The target is an NlpC/P60 domain-containing protein from Haematobacter.

Target sequence: MSAWWADYIGVEYGEEPGKFTCWSLVRQVYADQLGIDLPVYGEIEASDLLRVARAMDAGQASDGWIEVMEPREYDVILMRAPRGNGRVVHVGVVAGGGCLHVEQSTATCLVPLQHFSVAGRIKGFRRKSDEQTGNG

Starting nanobody, numbered sequentially along the chain: EVQLVESGGGLVQPGGSLRLSCTASGMRLVIFEMGWYRQAPGNQRELAATIDDYGKTNYADSVKGRFTISRDKNTVYLQMNSLKPEDTAVYYCHLVVWRAGRGLVDYWGQGTQVTVSS

Co-folded model of the target and the binder:
Amino acid sequence: MSAWWADYIGVEYGEEPGKFTCWSLVRQVYADQLGIDLPVYGEIEASDLLRVARAMDAGQASDGWIEVMEPREYDVILMRAPRGNGRVVHVGVVAGGGCLHVEQSTATCLVPLQHFSVAGRIKGFRRKSDEQTGNG
Amino acid sequence: EVQLVESGGGLVQPGGSLRLSCTASGMRLVIFEMGWYRQAPGNQRELAATIDDYGKTNYADSVKGRFTISRDKNTVYLQMNSLKPEDTAVYYCHLVVWRAGRGLVDYWGQGTQVTVSS
Repeated sequence: MSAWWADYIGVEYGEEPGKFTCWSLVRQVYADQLGIDLPVYGEIEASDLLRVARAMDAGQASDGWIEVMEPREYDVILMRAPRGNGRVVHVGVVAGGGCLHVEQSTATCLVPLQHFSVAGRIKGFRRKSDEQTGNG
Repeated sequence: EVQLVESGGGLVQPGGSLRLSCTASGMRLVIFEMGWYRQAPGNQRELAATIDDYGKTNYADSVKGRFTISRDKNTVYLQMNSLKPEDTAVYYCHLVVWRAGRGLVDYWGQGTQVTVSS
């Protein structure tokens, strides 16, 4: 099995042990694949995506996120709601040139970045600083 | 390999306090729940307290208001106040964690004895 993302596919959405929220999936990937411990943004609910998006948009040096125009493996994908005011409410991670993510109505899946379910929702990409990405 | 190292047990008088700790090592923990189960002689192992990666806690009715579970990264603590003789048991650290390729897996510590007697 050569595709690192295969083990994540099919894990259901949830806050229970053994399930992922969109941000906890990203956290698990970074821990497993990069050895990086990403913070839990928002103390009350893991699904508070606005706090995650604000932390990344602020570009705080201590968090080490930079905005990038061309996605690369492991970049965080910031997304807006399928229907909404354009604010970031969802995240995924770049895997094999696609979007690895999980939503409440689906299990963890990988879709091409140009796929209609994600393409119009993407607001941007964020890359963890070189010191912490391990450059694997 | 994942290891759970417990400490803090011992002998204490009724009404006293103890603080248990358990550190998980051997992997990074992201999606997990840690806690303490206890087993008195002749009884089944029973839940005492748990805390997950979001900080959500759960307590057995028999310990509510007297025990407090908390966590700092991979270390979980059980502050045990107002101890009673019926709290005498071996306390086992428990970890439930999601692991790539294995799904949800649980691990148990070796246990630490808590004895409450006058």

Nothing here comes from experiment: all structures and binding effects are computational predictions.

## Step 1: Position 28

The first substitution is R to K at position 28, in the binder's CDR1. R28 lies against target A31, G35 and D37, with a hydrogen bond to the G35 backbone and a salt bridge to D37.

This yields a binder predicted to grip the target less firmly than the parent sequence, the best design so far. The variant cannot be placed reliably on the target. Lysine keeps the positive charge, so charge alone is evidently not enough here.

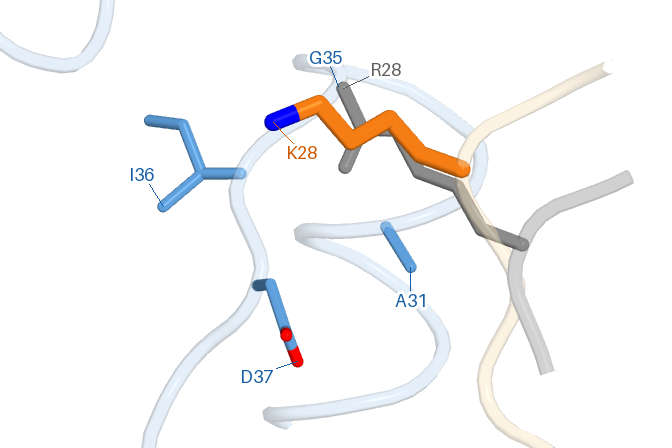
R to K at binder position 28 beside target A31, G35 and D37, with the old side chain gray, the new one orange and target residues blue. In every panel, a dashed line is a polar contact in that particular model; the description keeps to bonds found in a majority of the models.

## Step 2: Position 33

Next comes E to P at position 33, in CDR1. E33 only grazes target P17.

The variant's predicted engagement with the target fades sharply, and no dependable binding mode emerges. Proline restricts the backbone and lacks an amide hydrogen, so it may distort the end of the loop.

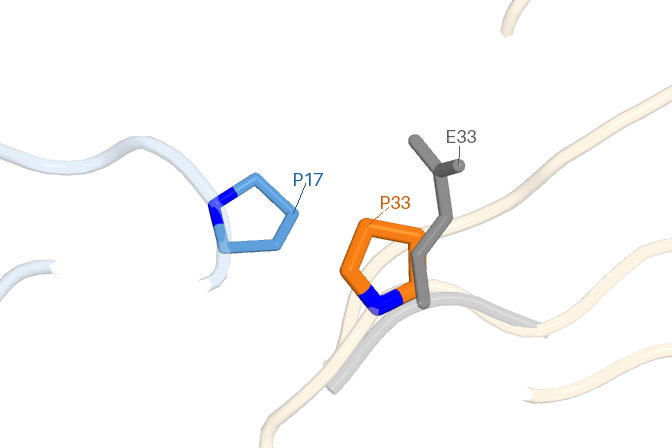
E to P at binder position 33, overlaid on the parent's pose near target P17.

## Step 3: Position 101

In CDR3, the substitution is G to S at position 101. G101 makes marginal contact with target D7.

Judged against the parent sequence, serine confers diminished predicted binding. The variant's placement is uncertain, and the glycine's faint contact does not explain the loss.

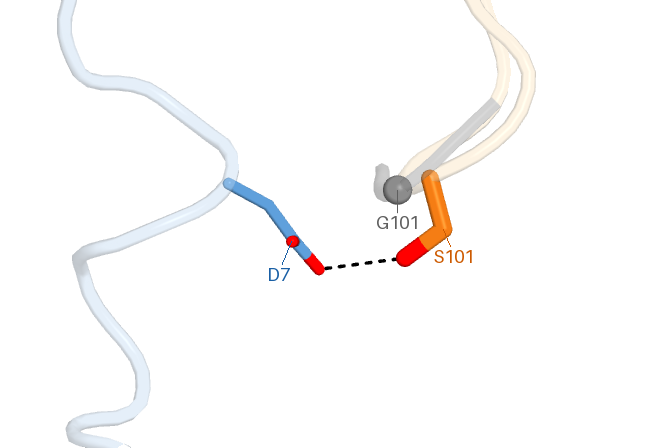
G to S at binder position 101, near target D7.

## Step 4: Positions 28 and 30

This step combines R to H at position 28 with V to Q at position 30. R28 meets target A31, G35 and D37, while V30 rests on target R27 and Q28.

The computed binding outlook is strongly negative, with no trustworthy pose. Both substitutions may disturb how CDR1 sits on the target helix, but their effects cannot be separated.

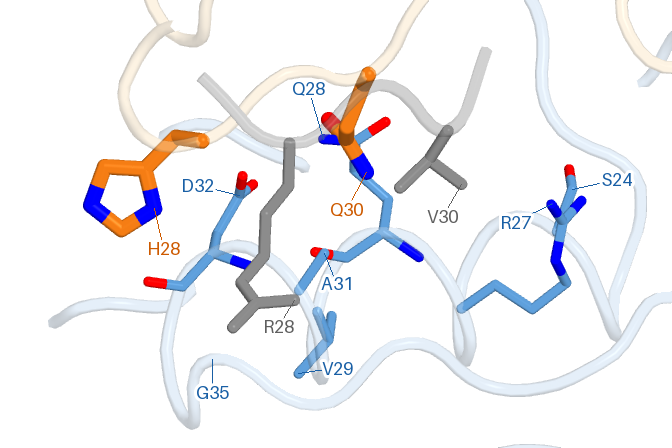
R to H at binder position 28 and V to Q at 30, overlaid on the parent's pose near target R27, Q28, A31 and G35.

## Step 5: Position 100

The substitution is A to Y at position 100, in CDR3. A100 only brushes target D7 and D32.

The resulting binder is predicted to grip more firmly and becomes the parent sequence. Y100 packs against target D7, Y8 and D32 and hydrogen-bonds to the backbone of target W4. Its ring probably covers surface that alanine cannot reach, while its hydroxyl suits the polar surroundings.

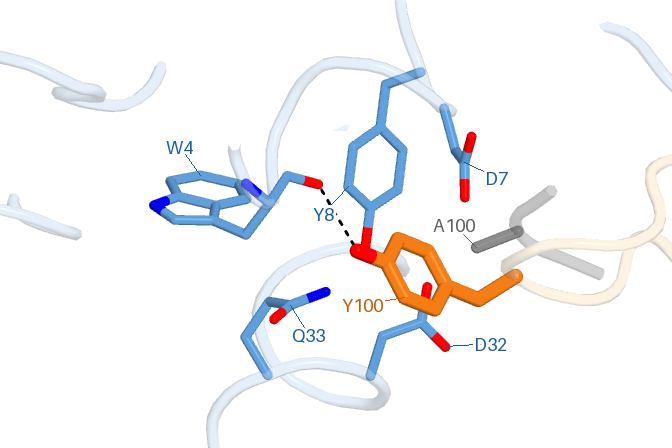
A to Y at binder position 100, among target W4, D7, Y8 and D32.

## Step 6: Position 31

Back in CDR1, the substitution is I to L at position 31. I31 sits against target F20, S24 and Q28.

Modelled engagement fades, and the parent sequence stays. L31 still touches target F20 and S24 but loses Q28. Since the two residues are isomers, shape is the likely cause: isoleucine branches at the beta carbon, leucine farther out.

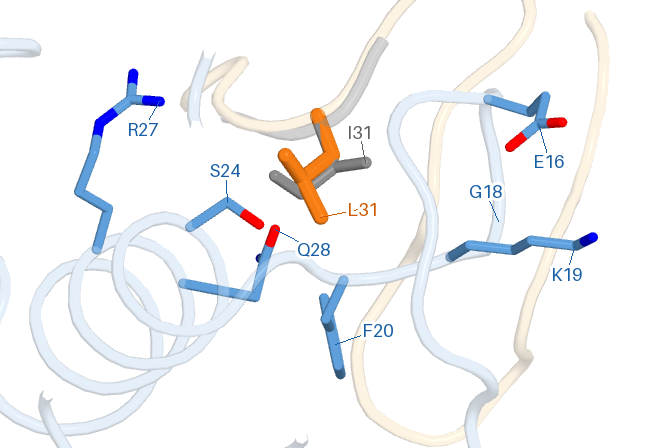
I to L at binder position 31, near target F20, S24 and Q28.

## Step 7: Positions 31 and 54

Here I to T at position 31 accompanies Y to R at position 54, in CDR2. I31 contacts target F20, S24 and Q28. Y54 leans on target E15 and hydrogen-bonds to target T21.

Judged against the parent sequence, the pair confers improved predicted binding, and both are carried forward. T31 keeps target F20 and hydrogen-bonds to target Q28 through both side chain and backbone. R54 touches target E15 and V40 and forms a salt bridge with E15. Threonine preserves beta branching and arginine complements an acidic patch, so either or both could account for the gain.

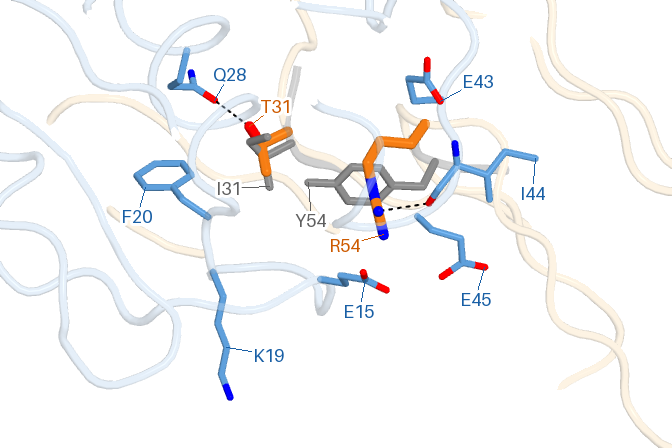
I to T at binder position 31 and Y to R at 54, with target E15, F20, Q28, E43 and I44.

## Step 8: Positions 100 and 104

CDR3 receives Y to G at position 100 and L to R at position 104. Y100 engages target W4, D7, Y8 and D32, and L104 covers target P17 and G18.

The predicted outlook for binding is strongly negative, and the variant has no well-defined pose. Removing the ring and putting a charge against a proline could both contribute.

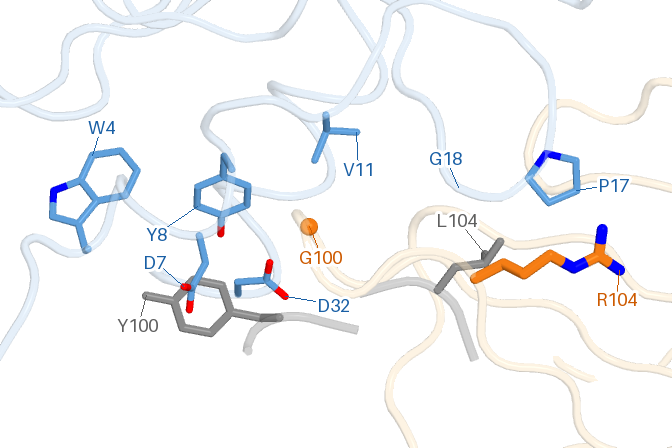
Y to G at binder position 100 and L to R at 104, overlaid on the parent's pose near target W4, D7, Y8, P17 and G18.

## Step 9: Position 31

The substitution is T to Y at position 31. T31 touches target F20 and hydrogen-bonds to target Q28.

This yields a binder expected to grip far less firmly, with no reliable placement. A site that accommodates isoleucine and threonine is probably too tight for an aromatic ring.

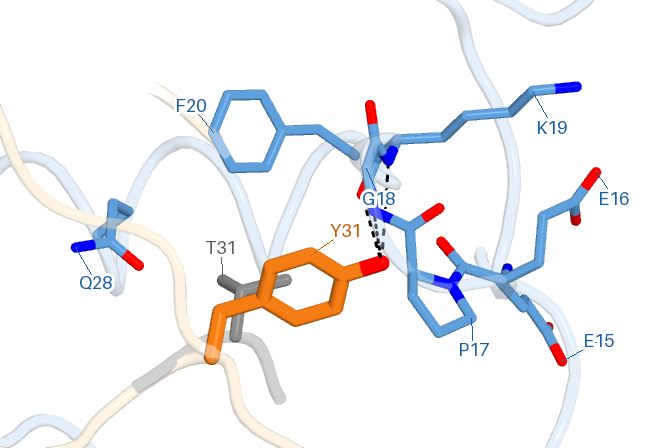
T to Y at binder position 31, near target F20 and Q28.

## Step 10: Position 28

Now the substitution is R to I at position 28. In the current parent, R28 contacts target A31 and G35 and forms a salt bridge with target D37.

Predicted engagement intensifies, making this the new parent sequence. I28 packs against target A31, G35 and D37, and binder Y100 now also packs against target W4. Elsewhere, binder T31 loses its side-chain hydrogen bond to target Q28, binder D53 its salt bridge to target R27, and binder R54 its contact with target V40.

A compact nonpolar group plausibly suits the alanine and glycine surface better than a long, flexible one. Exposed salt bridges often contribute little, because water competes for both charges.

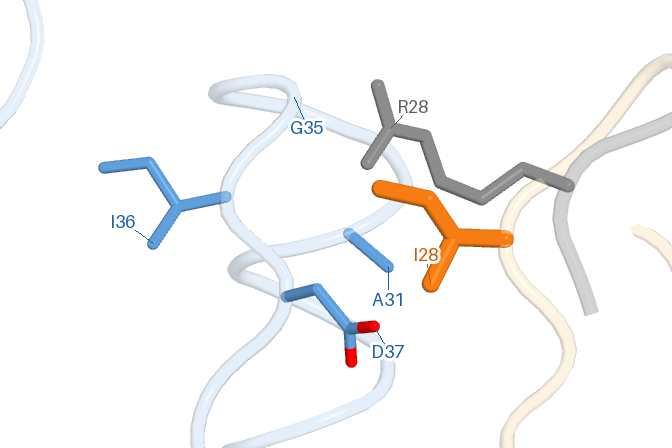
R to I at binder position 28, beside target A31, G35 and D37.

## Step 11: Positions 97 and 101

This step pairs V to I at position 97 with G to K at position 101, both in CDR3. V97 has no lasting target contact, and the G101 backbone now hydrogen-bonds to target D7.

The pair confers essentially no change in predicted binding and is not kept. I97 also stays clear of the target, while K101 touches target D7 and forms a salt bridge with it. Binder T31 regains its bond to target Q28, and binder Y100 stops packing against target W4. These exchanges may cancel.

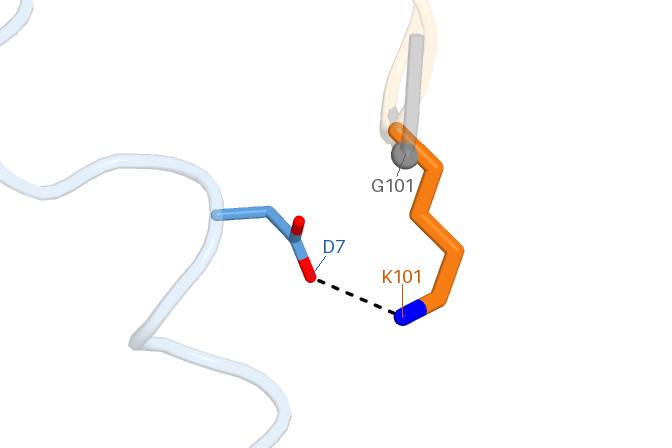
G to K at binder position 101, near target D7.

## Step 12: Positions 29 and 32

CDR1 receives L to V at position 29 and F to W at position 32. L29 only skims target R27, and F32 target P17.

The modelled binding outlook is negative. Both new residues remain just as peripheral, and binder V96 gains contact with target P17. The contacts do not explain the decline, which may reflect packing within the loop.

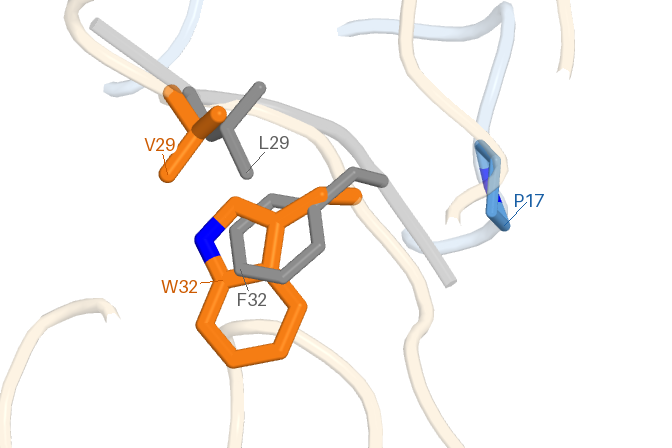
L to V at binder position 29 and F to W at 32, with target P17.

## Step 13: Position 101

G to K at position 101 is now made alone. The glycine's backbone hydrogen-bonds to target D7.

The binder is predicted to grip about as firmly, so the parent sequence stands. K101 again pairs with target D7, while binder R54 loses a contact with target I44. The salt bridge apparently does little more than replace the backbone bond.

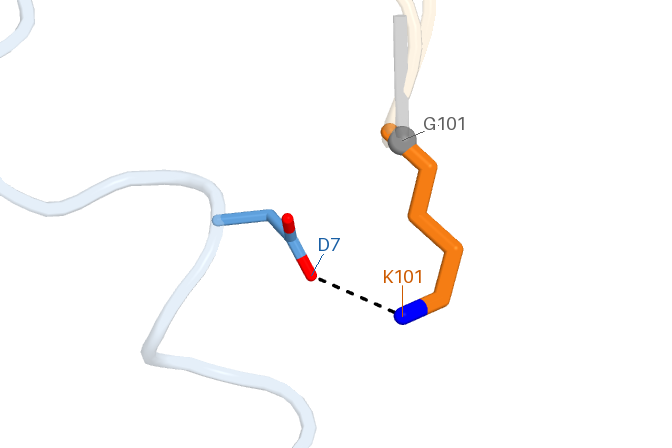
G to K alone at binder position 101, beside target D7.

## Step 14: Position 101

The substitution is G to N at position 101, again at the backbone bond to target D7.

Computed engagement remains steady, and glycine is retained. N101 makes the same backbone bond, which suggests that its side chain adds little.

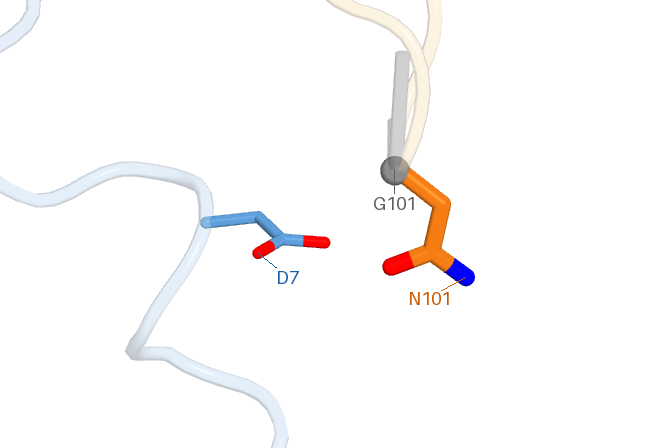
G to N at binder position 101, near target D7.

## Step 15: Positions 33 and 101

E to I at position 33 joins G to K at position 101. E33 lightly touches target P17, and G101 bonds to target D7.

Judged against the parent sequence, these confer no appreciable change in predicted binding, and neither is kept. I33 packs against target P17, and K101 forms its salt bridge with target D7. Position 33 evidently does not need glutamate, which supports a backbone explanation for the proline result.

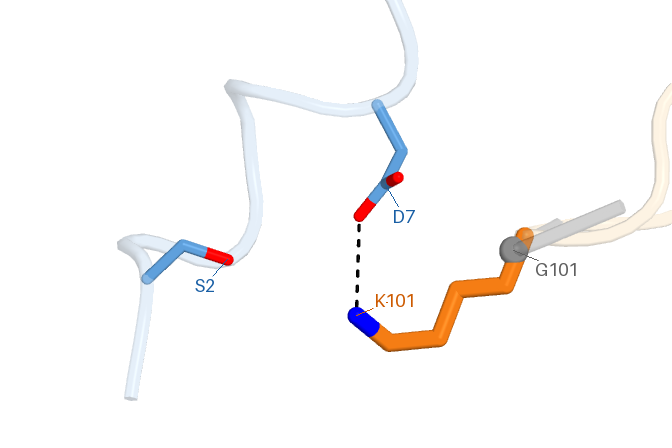
G to K at binder position 101, with target S2 and D7.

## Step 16: Position 29

The substitution is L to D at position 29. L29 has only glancing contact with target R27.

The predicted binding outlook is strongly negative, and no credible pose is found. Leucine may support CDR1 from within, a role that a charged carboxylate would fill poorly.

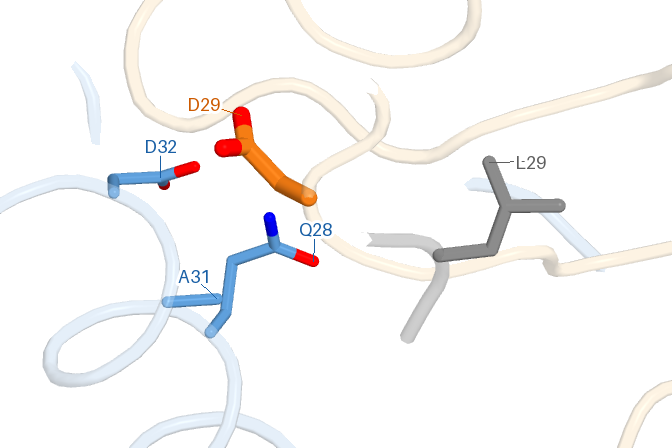
L to D at binder position 29, overlaid on the parent's pose near target Q28, A31 and D32.

## Step 17: Position 104

L to R at position 104 is now made alone. L104 lies over target P17 and G18.

This yields a binder predicted to grip less firmly. R104 makes no persistent target contact, and binder T31 loses target F20. Proline and glycine offer no charge partner, so this patch likely prefers a nonpolar side chain.

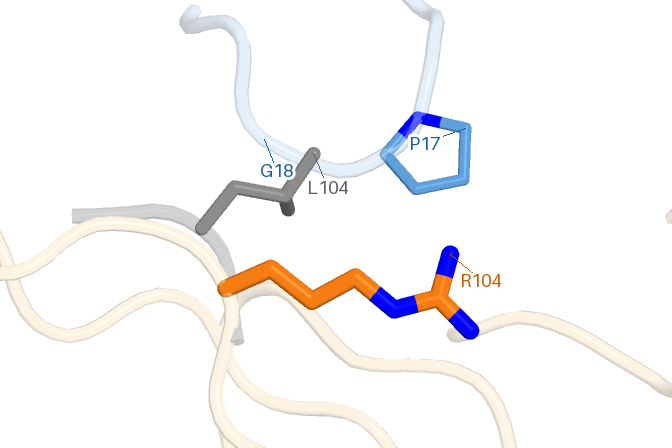
L to R at binder position 104, near target P17 and G18.

## Step 18: Positions 30 and 101

This step combines V to A at position 30 with G to D at position 101. V30 packs against target S24, R27 and Q28, and G101 bonds to target D7.

Predicted engagement fades sharply, leaving no dependable pose. Alanine may leave a gap against the helix, and aspartate may repel target D7, but neither substitution is tested alone.

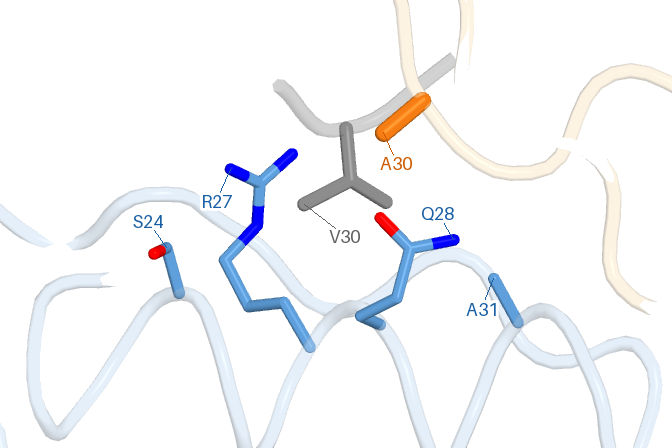
V to A at binder position 30, overlaid on the parent's pose near target S24, R27 and Q28.

## What the target asks of a binder

The best design is the parent sequence from step 10: EVQLVESGGGLVQPGGSLRLSCTASGMILVTFEMGWYRQAPGNQRELAATIDDRGKTNYADSVKGRFTISRDKNTVYLQMNSLKPEDTAVYYCHLVVWRYGRGLVDYWGQGTQVTVSS

It carries I28, T31, R54 and Y100, has a confidently modelled interface, and is predicted to bind far better than the starting nanobody.

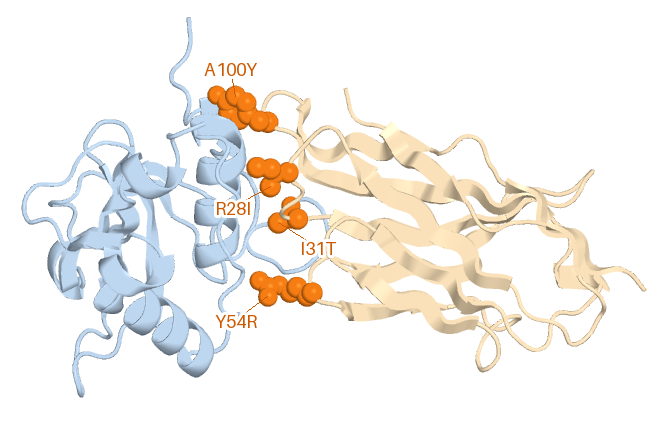
The final complex, with the target pale blue, the binder pale orange and side chains that differ from the start as orange spheres.

In CDR1, the predictions favor compact, beta-branched side chains: I28 against target A31, G35 and D37, V30 against target S24, R27 and Q28, and T31 against target F20. In CDR2, R54 touches target E15 and I44 and, in the final model, forms a salt bridge with target E43. Its benefit is never separated from that of T31.

In CDR3, the models favor aromatic and nonpolar packing. Y100 covers target W4, D7, Y8, D32 and Q33, and L104 covers target P17 and G18. W98, never substituted, spans target D7, Y8, V11, G18, F20 and Q28. G101 supplies a backbone bond to target D7, and lysine or asparagine there brings no predicted gain.

The predictions argue against lysine at binder position 28, aspartate at 29, leucine or tyrosine at 31, proline at 33, arginine at 104 and, at least in the starting design, serine at 101. Overall, they reward well-fitted side chains more consistently than added salt bridges.